# Shaping an antibody interface against a plasmid stabilization protein

The target is a plasmid stabilization system protein from Acidicapsa dinghuensis, or possibly one domain of it. The site is mostly helical, with a short strand alongside, and mixes hydrophobic side chains with charged ones.

Target sequence: MRIRWLRQALRTLDEEATYIAADDKTAARLVVGRILEAVERLSEQPGAGRPGRVPGTRELVVRNTRYILPYRVRGDTIEILRVFHASRRPPKRW

Starting antibody Fv: VH: DVQLQESGPSLVKPSQTLSLTCSVTGDSLTYVVWSWIRKFPGNRLEYMGFVIYLGFYLYNPSLKSRISITRDTSKNQYYLDLNSVTTEDTATYYCANKSSAYWGQGTLVTVSA VL: DIVLTQSPATLSVTPGNSVSLSCRASQSIDTSLHWYQQKSHESPRLLIKYASSLLSGIPSRFSGSGSGTDFTLSINSVETEDFGMYFCQQSVQFPTTFGGGTKLEIK

Here is the predicted structure of the unmutated complex.
């Protein structure tokens, strides 16, 4: 399946990566790498995430990080909605 | 689908900066991660680094501080600058997406006096 | 960095015979191992993702297997168009790294 990053998902990826890198560039490298790998695996296994807390979405927990990837499947495309820190309260919609 | 095309000089003198452009056509939203890979004589491949949407980047530590990858989203282009080159930087340079499913055709850059 | 060791360095084969190419990782990479083919004067072509997932348009005579540290690319009944270089790549850890390659050549 194809991967499409929504603009806000790209923004949150960059913001979280930059936030981590301000204190620990090695940690930022590891976290970004894990997020990007998880998205690539999702193209092979679109059902790997759990049903999302927002209706119509799914959520993938990125192993060895505190991040969740809310996403949805639209035809042959997986849309990445956000890069979301698991300690935050999810919004009513993405 | 996405097409990638490298452009730039084929010959660079030692100590100068090697500068290449990757032009991207097709669905750019699918390819958020812009990367450079090079192949040395003798078939060794090295992943040089990448840049993402708002400018976060990771570079291979083997390149130390010599590398810069930048982008111009209005032109759908991204760039490689490698400064202080030596003959050991002679290689074929490829632009590619992070998944490495889409590669440019490659451009040979020779570093020679 | 994760080192990928490919063997053999060169494999000579008569078309119609089957071959197996090996890639070994210096540490476990689960199934995050990908296979590329590169013919002379061409860019690398992705054949297999995640050890065993064949890309669309790649002939079914190609298959991959393995997990952890030991991986195999198999070509059943090699055709003349299959000669060239084969590389493995790991994607679990930045920088992503490639094996040194196996040259598949006509015997």
């Amino acid at each position: 399946m194809r991967i499409r990053w929504l603009r806000q998902a790209l923004r949150t990826l960059d913001e979280e990566a930059t936030y981590i890198a301000a204190d620990d560039k090695t940690a930022a490298r590891l976290v970004v790498g894990r997020i990007l790998e998880a998205v690539e695996r999702l193209s092979e296994q679109p059902g790997a995430g759990r049903p999302g807390r927002v209706p119509g979405t799914r959520e993938l927990v990125v192993r060895n990080t505190r991040y969740i990837l809310p996403y949805r499947v639209r035809g042959d495309t997986i849309e990445i909605l956000r890069v979301f820190h698991a300690s935050r309260r999810p919004p009513k919609r993405w | 689908d996405v097409q990638l095309q490298e452009s730039g000089p084929s010959l660079v003198k030692p100590s100068q900066t090697l500068s290449l452009t990757c032009s991207v056509t097709g669905d750019s939203l699918t390819y958020v991660v812009w990367s450079w890979i090079r192949k040395f004589p003798g078939n060794r491949l090295e992943y040089m680094g990448f840049v993402i949407y708002l400018g976060f980047y990771l570079y291979n530590p083997s390149l130390k501080s010599r590398i810069s990858i930048t982008r111009d989203t209005s032109k759908n282009q991204y760039y490689l600058d490698l400064n202080s080159v030596t003959t050991e930087d002679t290689a074929t340079y490829y632009c590619a997406n992070k998944s490495s499913a889409y590669w440019g055709q490659g451009t040979l850059v020779t570093v020679s006096a | 960095d994760i080192v990928l060791t490919q063997s053999p360095a060169t494999l000579s084969v008569t078309p119609g015979n089957s071959v197996s190419l090996s890639c070994r990782a210096s540490q476990s990479i689960d199934t995050s191992l990908h296979w590329y083919q590169q013919k002379s004067h061409e860019s690398p072509r992705l054949l297999i993702k995640y050890a065993s997932s064949l890309l669309s348009g790649i002939p079914s005579r190609f298959s991959g297997s393995g997990s952890g540290t030991d991986f195999t690319l198999s070509i059943n009944s090699v055709e003349t168009e299959d000669f060239g270089m084969y590389f493995c790549q790991q994607s679990v850890q930045f920088p992503t790294t490639f094996g040194g390659g196996t040259k598949l050549e006509i015997k």

All structures and binding effects described here come from computation rather than measurement. Antibody residues carry H: for the heavy chain or L: for the light chain, target residues have no prefix, and numbering is sequential along each chain.

Initially, CDR-H2 covers a largely hydrophobic surface including Leu10, Leu13, Val32 and Leu36, while the light chain meets Glu37, Glu40, Arg41 and Glu44. Each candidate is built from the best design so far and compared with it, and its swaps carry forward only if it comes out ahead.

## 1. H:I52K/L:D30W

With H:I52K/L:D30W, predicted binding is much weaker. H:Ile52 lies against Leu13 and Asp14, whereas L:Asp30 has no consistent partner. The candidate cannot be placed reliably on the target, so its contacts are unknown. Burying a lysine's charge beside Leu13 may be costly, although the bulky tryptophan could also interfere.

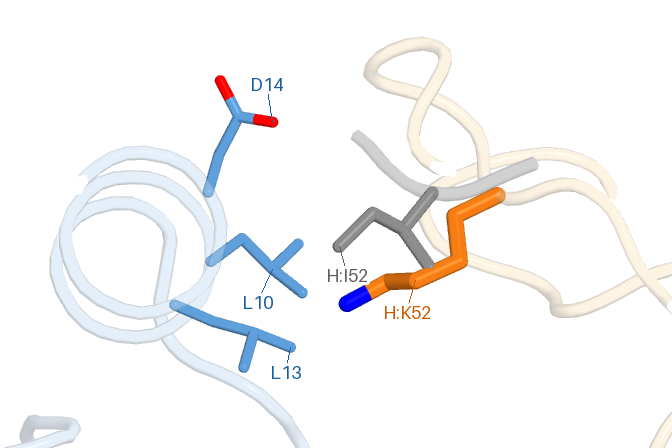
H:I52K near Leu10, Leu13 and Asp14, with the old side chain gray, the new one orange and target residues blue. In every panel, a dashed line is a polar contact in that particular model; the discussion ignores those that don't recur across predictions.

## 2. H:L58Y/L:S91R

The swaps H:L58Y/L:S91R lower predicted affinity. H:Tyr58 rests against Arg29, as the leucine does. In CDR-L3, L:Arg91 trades the serine's hydrogen bond to Glu37 for a salt bridge with Glu40, and L:Ser32 loses its bond to Arg41. The long arginine may disturb this polar network more than its salt bridge repays.

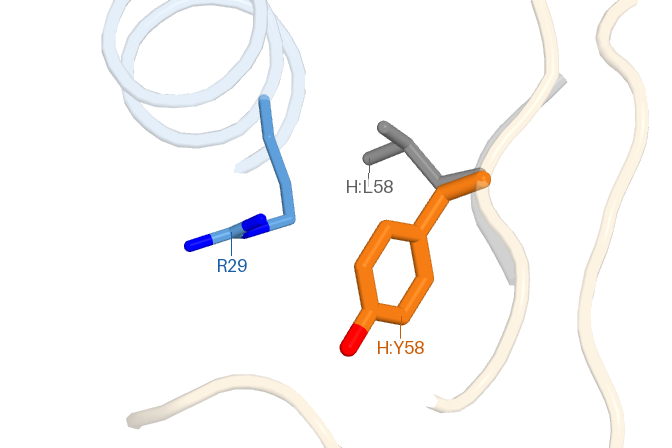
H:L58Y beside the target's Arg29.

## 3. H:F50R/H:S99Y

The H:F50R/H:S99Y candidate comes out far behind in the prediction. Beforehand, H:Phe50 covers Val32 and Leu36, and H:Ser99 in CDR-H3 touches Glu40. No trustworthy complex emerges afterward. Arginine seems ill suited to those hydrophobic partners, but this pair alone cannot separate the swaps.

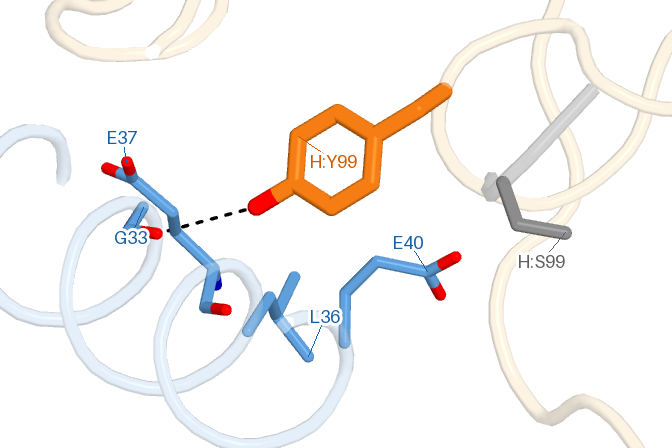
H:S99Y with Gly33, Leu36, Glu37 and Glu40.

## 4. H:D27L/L:Y50K

Predicted affinity falls sharply with H:D27L/L:Y50K. H:Asp27 has no persistent contact, but L:Tyr50 in CDR-L2 nestles among Glu37, Glu40, Arg41 and Glu44 and hydrogen-bonds to the Arg41 backbone. The new arrangement is too uncertain to read. Despite the nearby glutamates, a flexible lysine probably cannot replace the ring's broad surface.

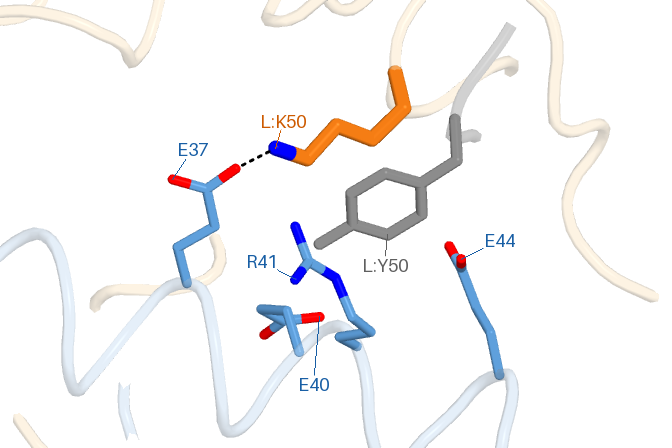
L:Y50K among Glu37, Glu40, Arg41 and Glu44.

## 5. H:G55Y/H:S99Y

The pair H:G55Y/H:S99Y is predicted to be harmless, with no clear gain. H:Tyr55 leans on Asp14 and adds a backbone hydrogen bond to it, while H:Tyr99 reaches Leu36 as well as Glu40. These gains may be offset as neighboring CDR-H2 residues lose contacts with Arg7, Arg11 and Asp14. Tolerance of H:Tyr99 here suggests that H:Arg50 is the larger problem in candidate 3.

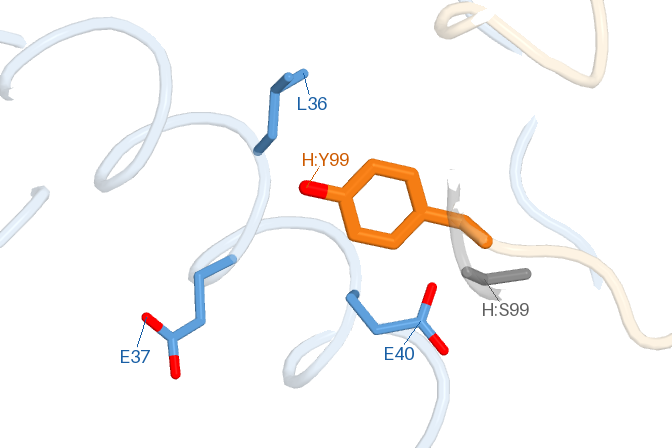
H:S99Y beside Leu36, Glu37 and Glu40.

## 6. H:T30N/L:F94W

After H:T30N/L:F94W, predicted binding is about the same. H:Asn30 only grazes the target's strand, much like the threonine, and L:Trp94 preserves the aromatic contact with Arg29. CDR-L1 loses hydrogen bonds to Glu37 and Arg41 at no evident cost, which suggests that they are not essential.

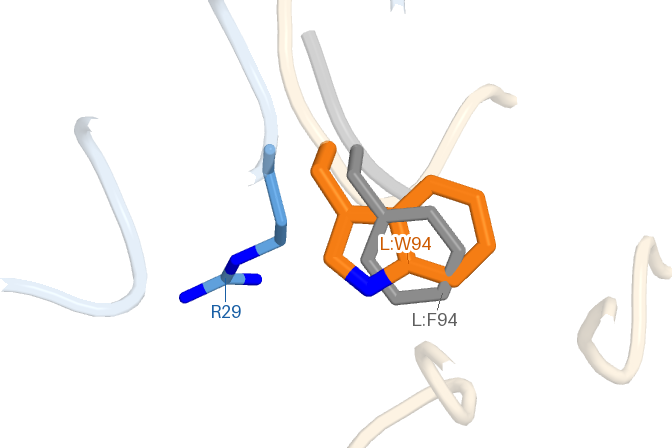
L:F94W near Arg29, with the old binder superimposed on the new pose.

## 7. H:F50Y/L:K49Y

Together, H:F50Y/L:K49Y are predicted to be harmful. H:Tyr50 gives up Leu36 and only brushes Val32, perhaps because its hydroxyl suits that nonpolar patch poorly. In the framework, L:Tyr49 forfeits the lysine's salt bridge with Glu44 and scarcely reaches Ser43. Either loss could account for the decline.

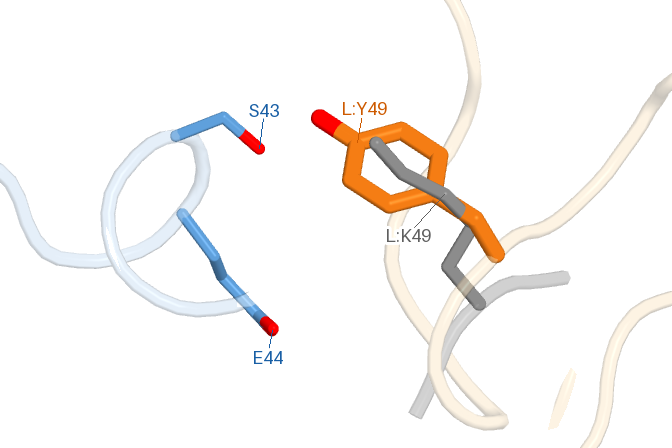
L:K49Y next to Ser43 and Glu44.

## 8. H:F56Y/L:S53T

Predicted binding is weaker with H:F56Y/L:S53T. H:Tyr56 retains the backbone hydrogen bond to Asp14 and contact with Ala17 and Val32, but rests against Asp14 in place of Ala28. L:Thr53, like the serine, only skims Glu44. These small shifts do not explain the result.

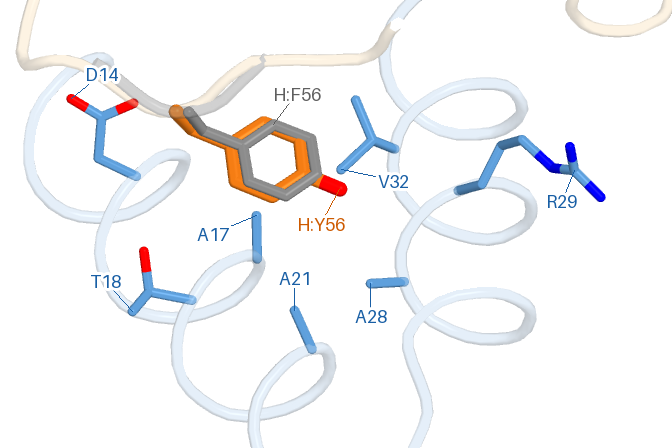
H:F56Y with target residues including Asp14, Ala17, Ala28 and Val32.

## 9. H:F50V/L:S32G

The H:F50V/L:S32G candidate comes out behind in the prediction. H:Val50 loses the phenylalanine's hold on Val32 and Leu36, presumably because it is too short. L:Gly32 lacks the serine's hydroxyl and its bonds to Glu37 and Arg41. Since candidate 6 tolerates losing those bonds, the missing ring is the likelier cause.

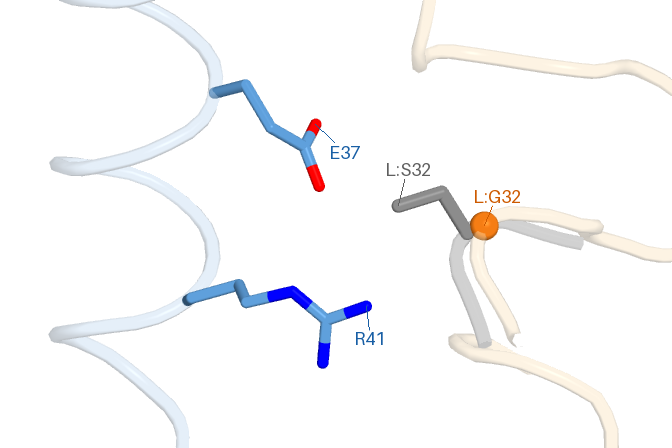
L:S32G beside Glu37 and Arg41.

## 10. H:Y53F/L:F94N

With H:Y53F/L:F94N, predicted affinity hardly moves. H:Phe53 drops the tyrosine's hydrogen bond to Arg7, but stays on Leu10 and adds Arg11. L:Asn94 replaces ring contact with a backbone hydrogen bond to Arg29. Both positions appear able to exchange one interaction for another.

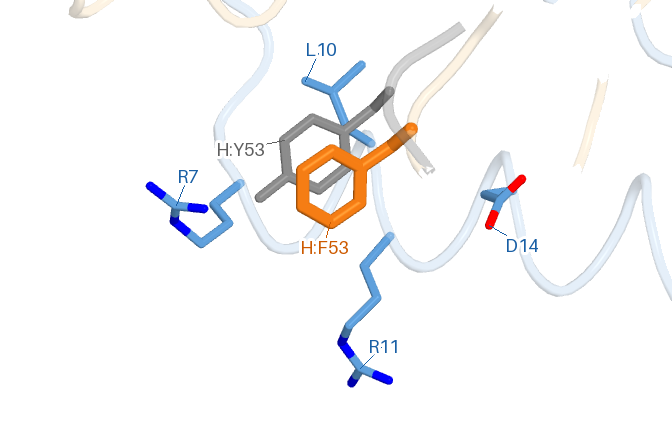
H:Y53F with Arg7, Leu10, Arg11 and Asp14.

## 11. H:T30V/H:I52L

Predicted affinity rises with H:T30V/H:I52L, making this the best design so far. H:Val30 loses the threonine's marginal contact with Ile3. H:Leu52 still meets Leu13 and Asp14, and neighboring H:Tyr53 now reaches Arg11. Leucine branches farther from the backbone than isoleucine and may let the loop settle better, though an indirect effect of the valine remains possible. Both swaps carry forward.

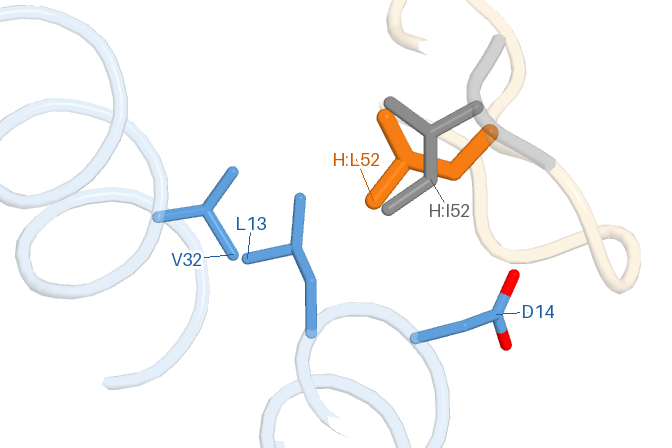
H:I52L near Leu13, Asp14 and Val32.

## 12. H:L29F/H:Y53F

The H:L29F/H:Y53F candidate comes out roughly level in the prediction. In CDR-H1, H:Phe29 extends the leucine's contact with Arg4 to include Arg2. H:Phe53 loses the hydrogen bond to Arg7 but lies along Arg7, Leu10 and Arg11. As in candidate 10, this hydroxyl seems dispensable.

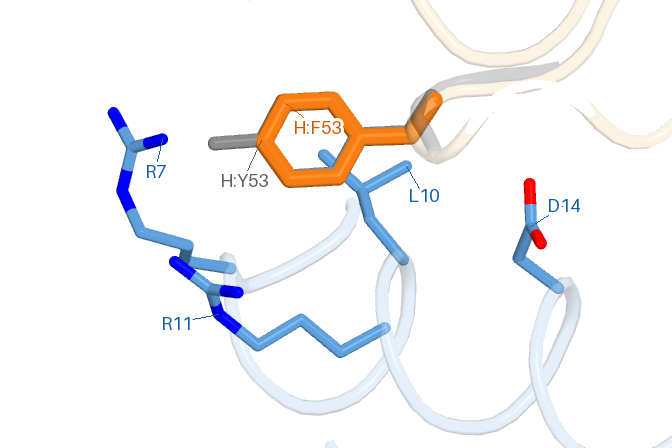
H:Y53F among Arg7, Leu10, Arg11 and Asp14.

## 13. H:D27E/L:Y50P

The swaps H:D27E/L:Y50P weaken predicted binding. H:Glu27 turns a glancing contact with Arg2 into a salt bridge, but L:Pro50 keeps none of the tyrosine's contacts. Nearby light-chain bonds to Glu37, Arg41 and Glu44 also disappear. A peripheral salt bridge apparently cannot make up for these losses.

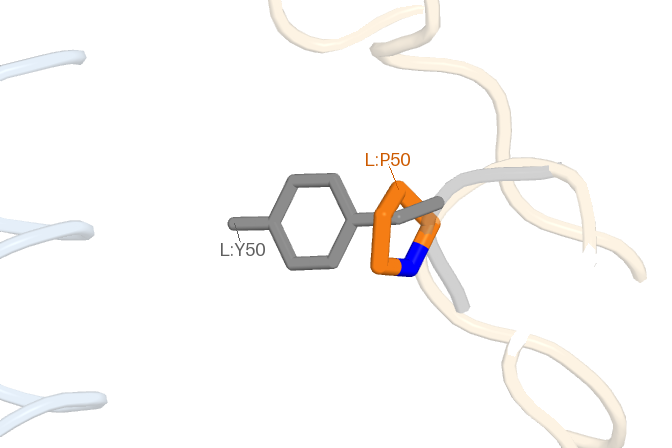
L:Y50P with the old binder superimposed on the new pose and no target residue near enough to draw.

## 14. H:F56Y/H:L58F

With H:F56Y/H:L58F, predicted binding is stronger, and both swaps join the best design so far. H:Tyr56 leaves Thr18 but keeps Asp14, Ala17, Ala28 and Val32, and gains a hydrogen bond to the Arg29 backbone. H:Phe58 maintains the contact with Arg29, whose flat guanidinium group can suit an aromatic ring. L:Phe94 gains Gly33 and Leu36, while L:Tyr50 loses a hydrogen bond to Glu37.

Candidate 8 also contains H:Tyr56, yet lacks the Arg29 bond and falls behind. Any benefit of this tyrosine therefore seems to depend on the accompanying residues.

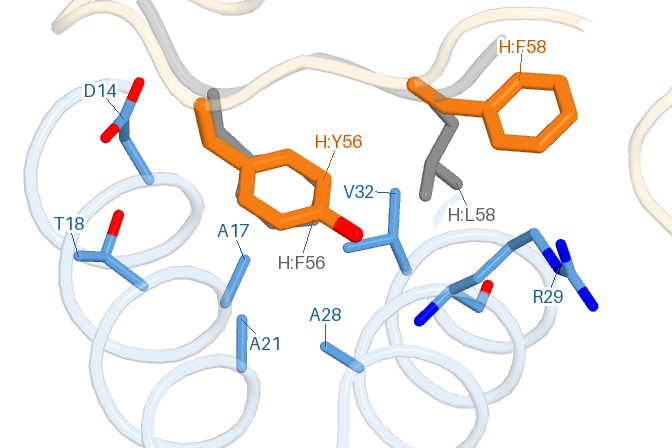
H:F56Y/H:L58F with target residues including Asp14, Ala17, Ala28, Arg29 and Val32.

## 15. H:Y31S/H:V32A

Predicted affinity falls with H:Y31S/H:V32A. Unlike the tyrosine, H:Ser31 engages Arg4 and forms a backbone-to-backbone hydrogen bond with Trp5. However, H:Ala32 hardly reaches Trp5 and Leu10, which the valine covers. H:Val33 also loses Leu36, and H:Tyr56 its bond to Arg29. The lost hydrophobic contact may outweigh the gains.

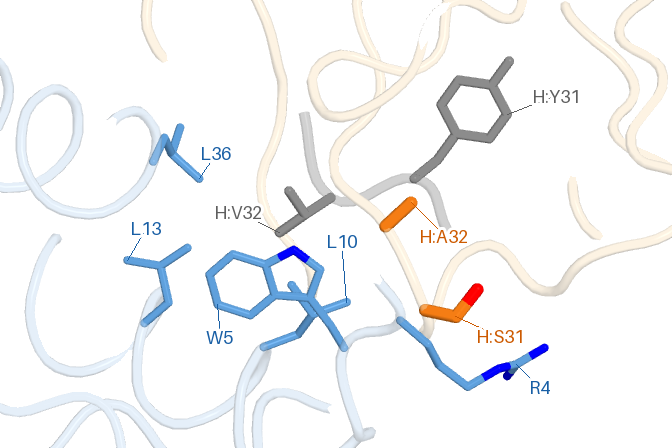
H:Y31S/H:V32A with Arg4, Trp5, Leu10, Leu13 and Leu36.

## What the target wants from a binder

The best design overall is candidate 14, carrying H:T30V/H:I52L/H:F56Y/H:L58F. Its predicted binding is much stronger than the starting antibody's, and its interface is modelled with confidence.

Final sequence: VH: DVQLQESGPSLVKPSQTLSLTCSVTGDSLVYVVWSWIRKFPGNRLEYMGFVLYLGYYFYNPSLKSRISITRDTSKNQYYLDLNSVTTEDTATYYCANKSSAYWGQGTLVTVSA VL: DIVLTQSPATLSVTPGNSVSLSCRASQSIDTSLHWYQQKSHESPRLLIKYASSLLSGIPSRFSGSGSGTDFTLSINSVETEDFGMYFCQQSVQFPTTFGGGTKLEIK

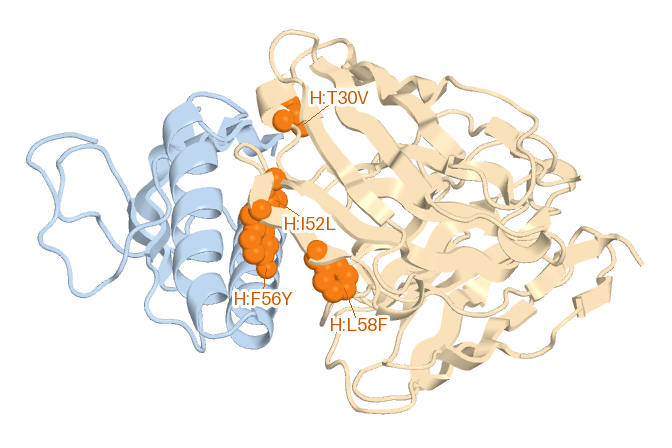
The final complex, with the target pale blue, the binder pale orange and side chains that differ from the start as orange spheres.

The predictions favor a CDR-H2 rich in hydrophobic and aromatic side chains, with its backbone hydrogen-bonded to Asp14. They place H:Phe50 on Val32, H:Leu52 on Leu13, tyrosine or phenylalanine at H:53 over Leu10, and H:Tyr56 together with H:Phe58 around Arg29. In CDR-H1, H:Val32 and H:Val33 supply nonpolar bulk against Trp5, Leu10 and Leu36.

Against the charged stretch from Glu37 to Glu44, they favor the broad ring of L:Tyr50, the positive charge of L:Lys49 and small polar residues at L:32 and L:91. Position L:94 appears more permissive.

Because the swaps come in pairs, these individual preferences remain inferences. The predictions argue against positive charge at H:50 or H:52, against shrinking H:Phe50 or H:Val32, and against giving up the L:Tyr50 ring. They favor modest changes in shape that preserve the established contacts.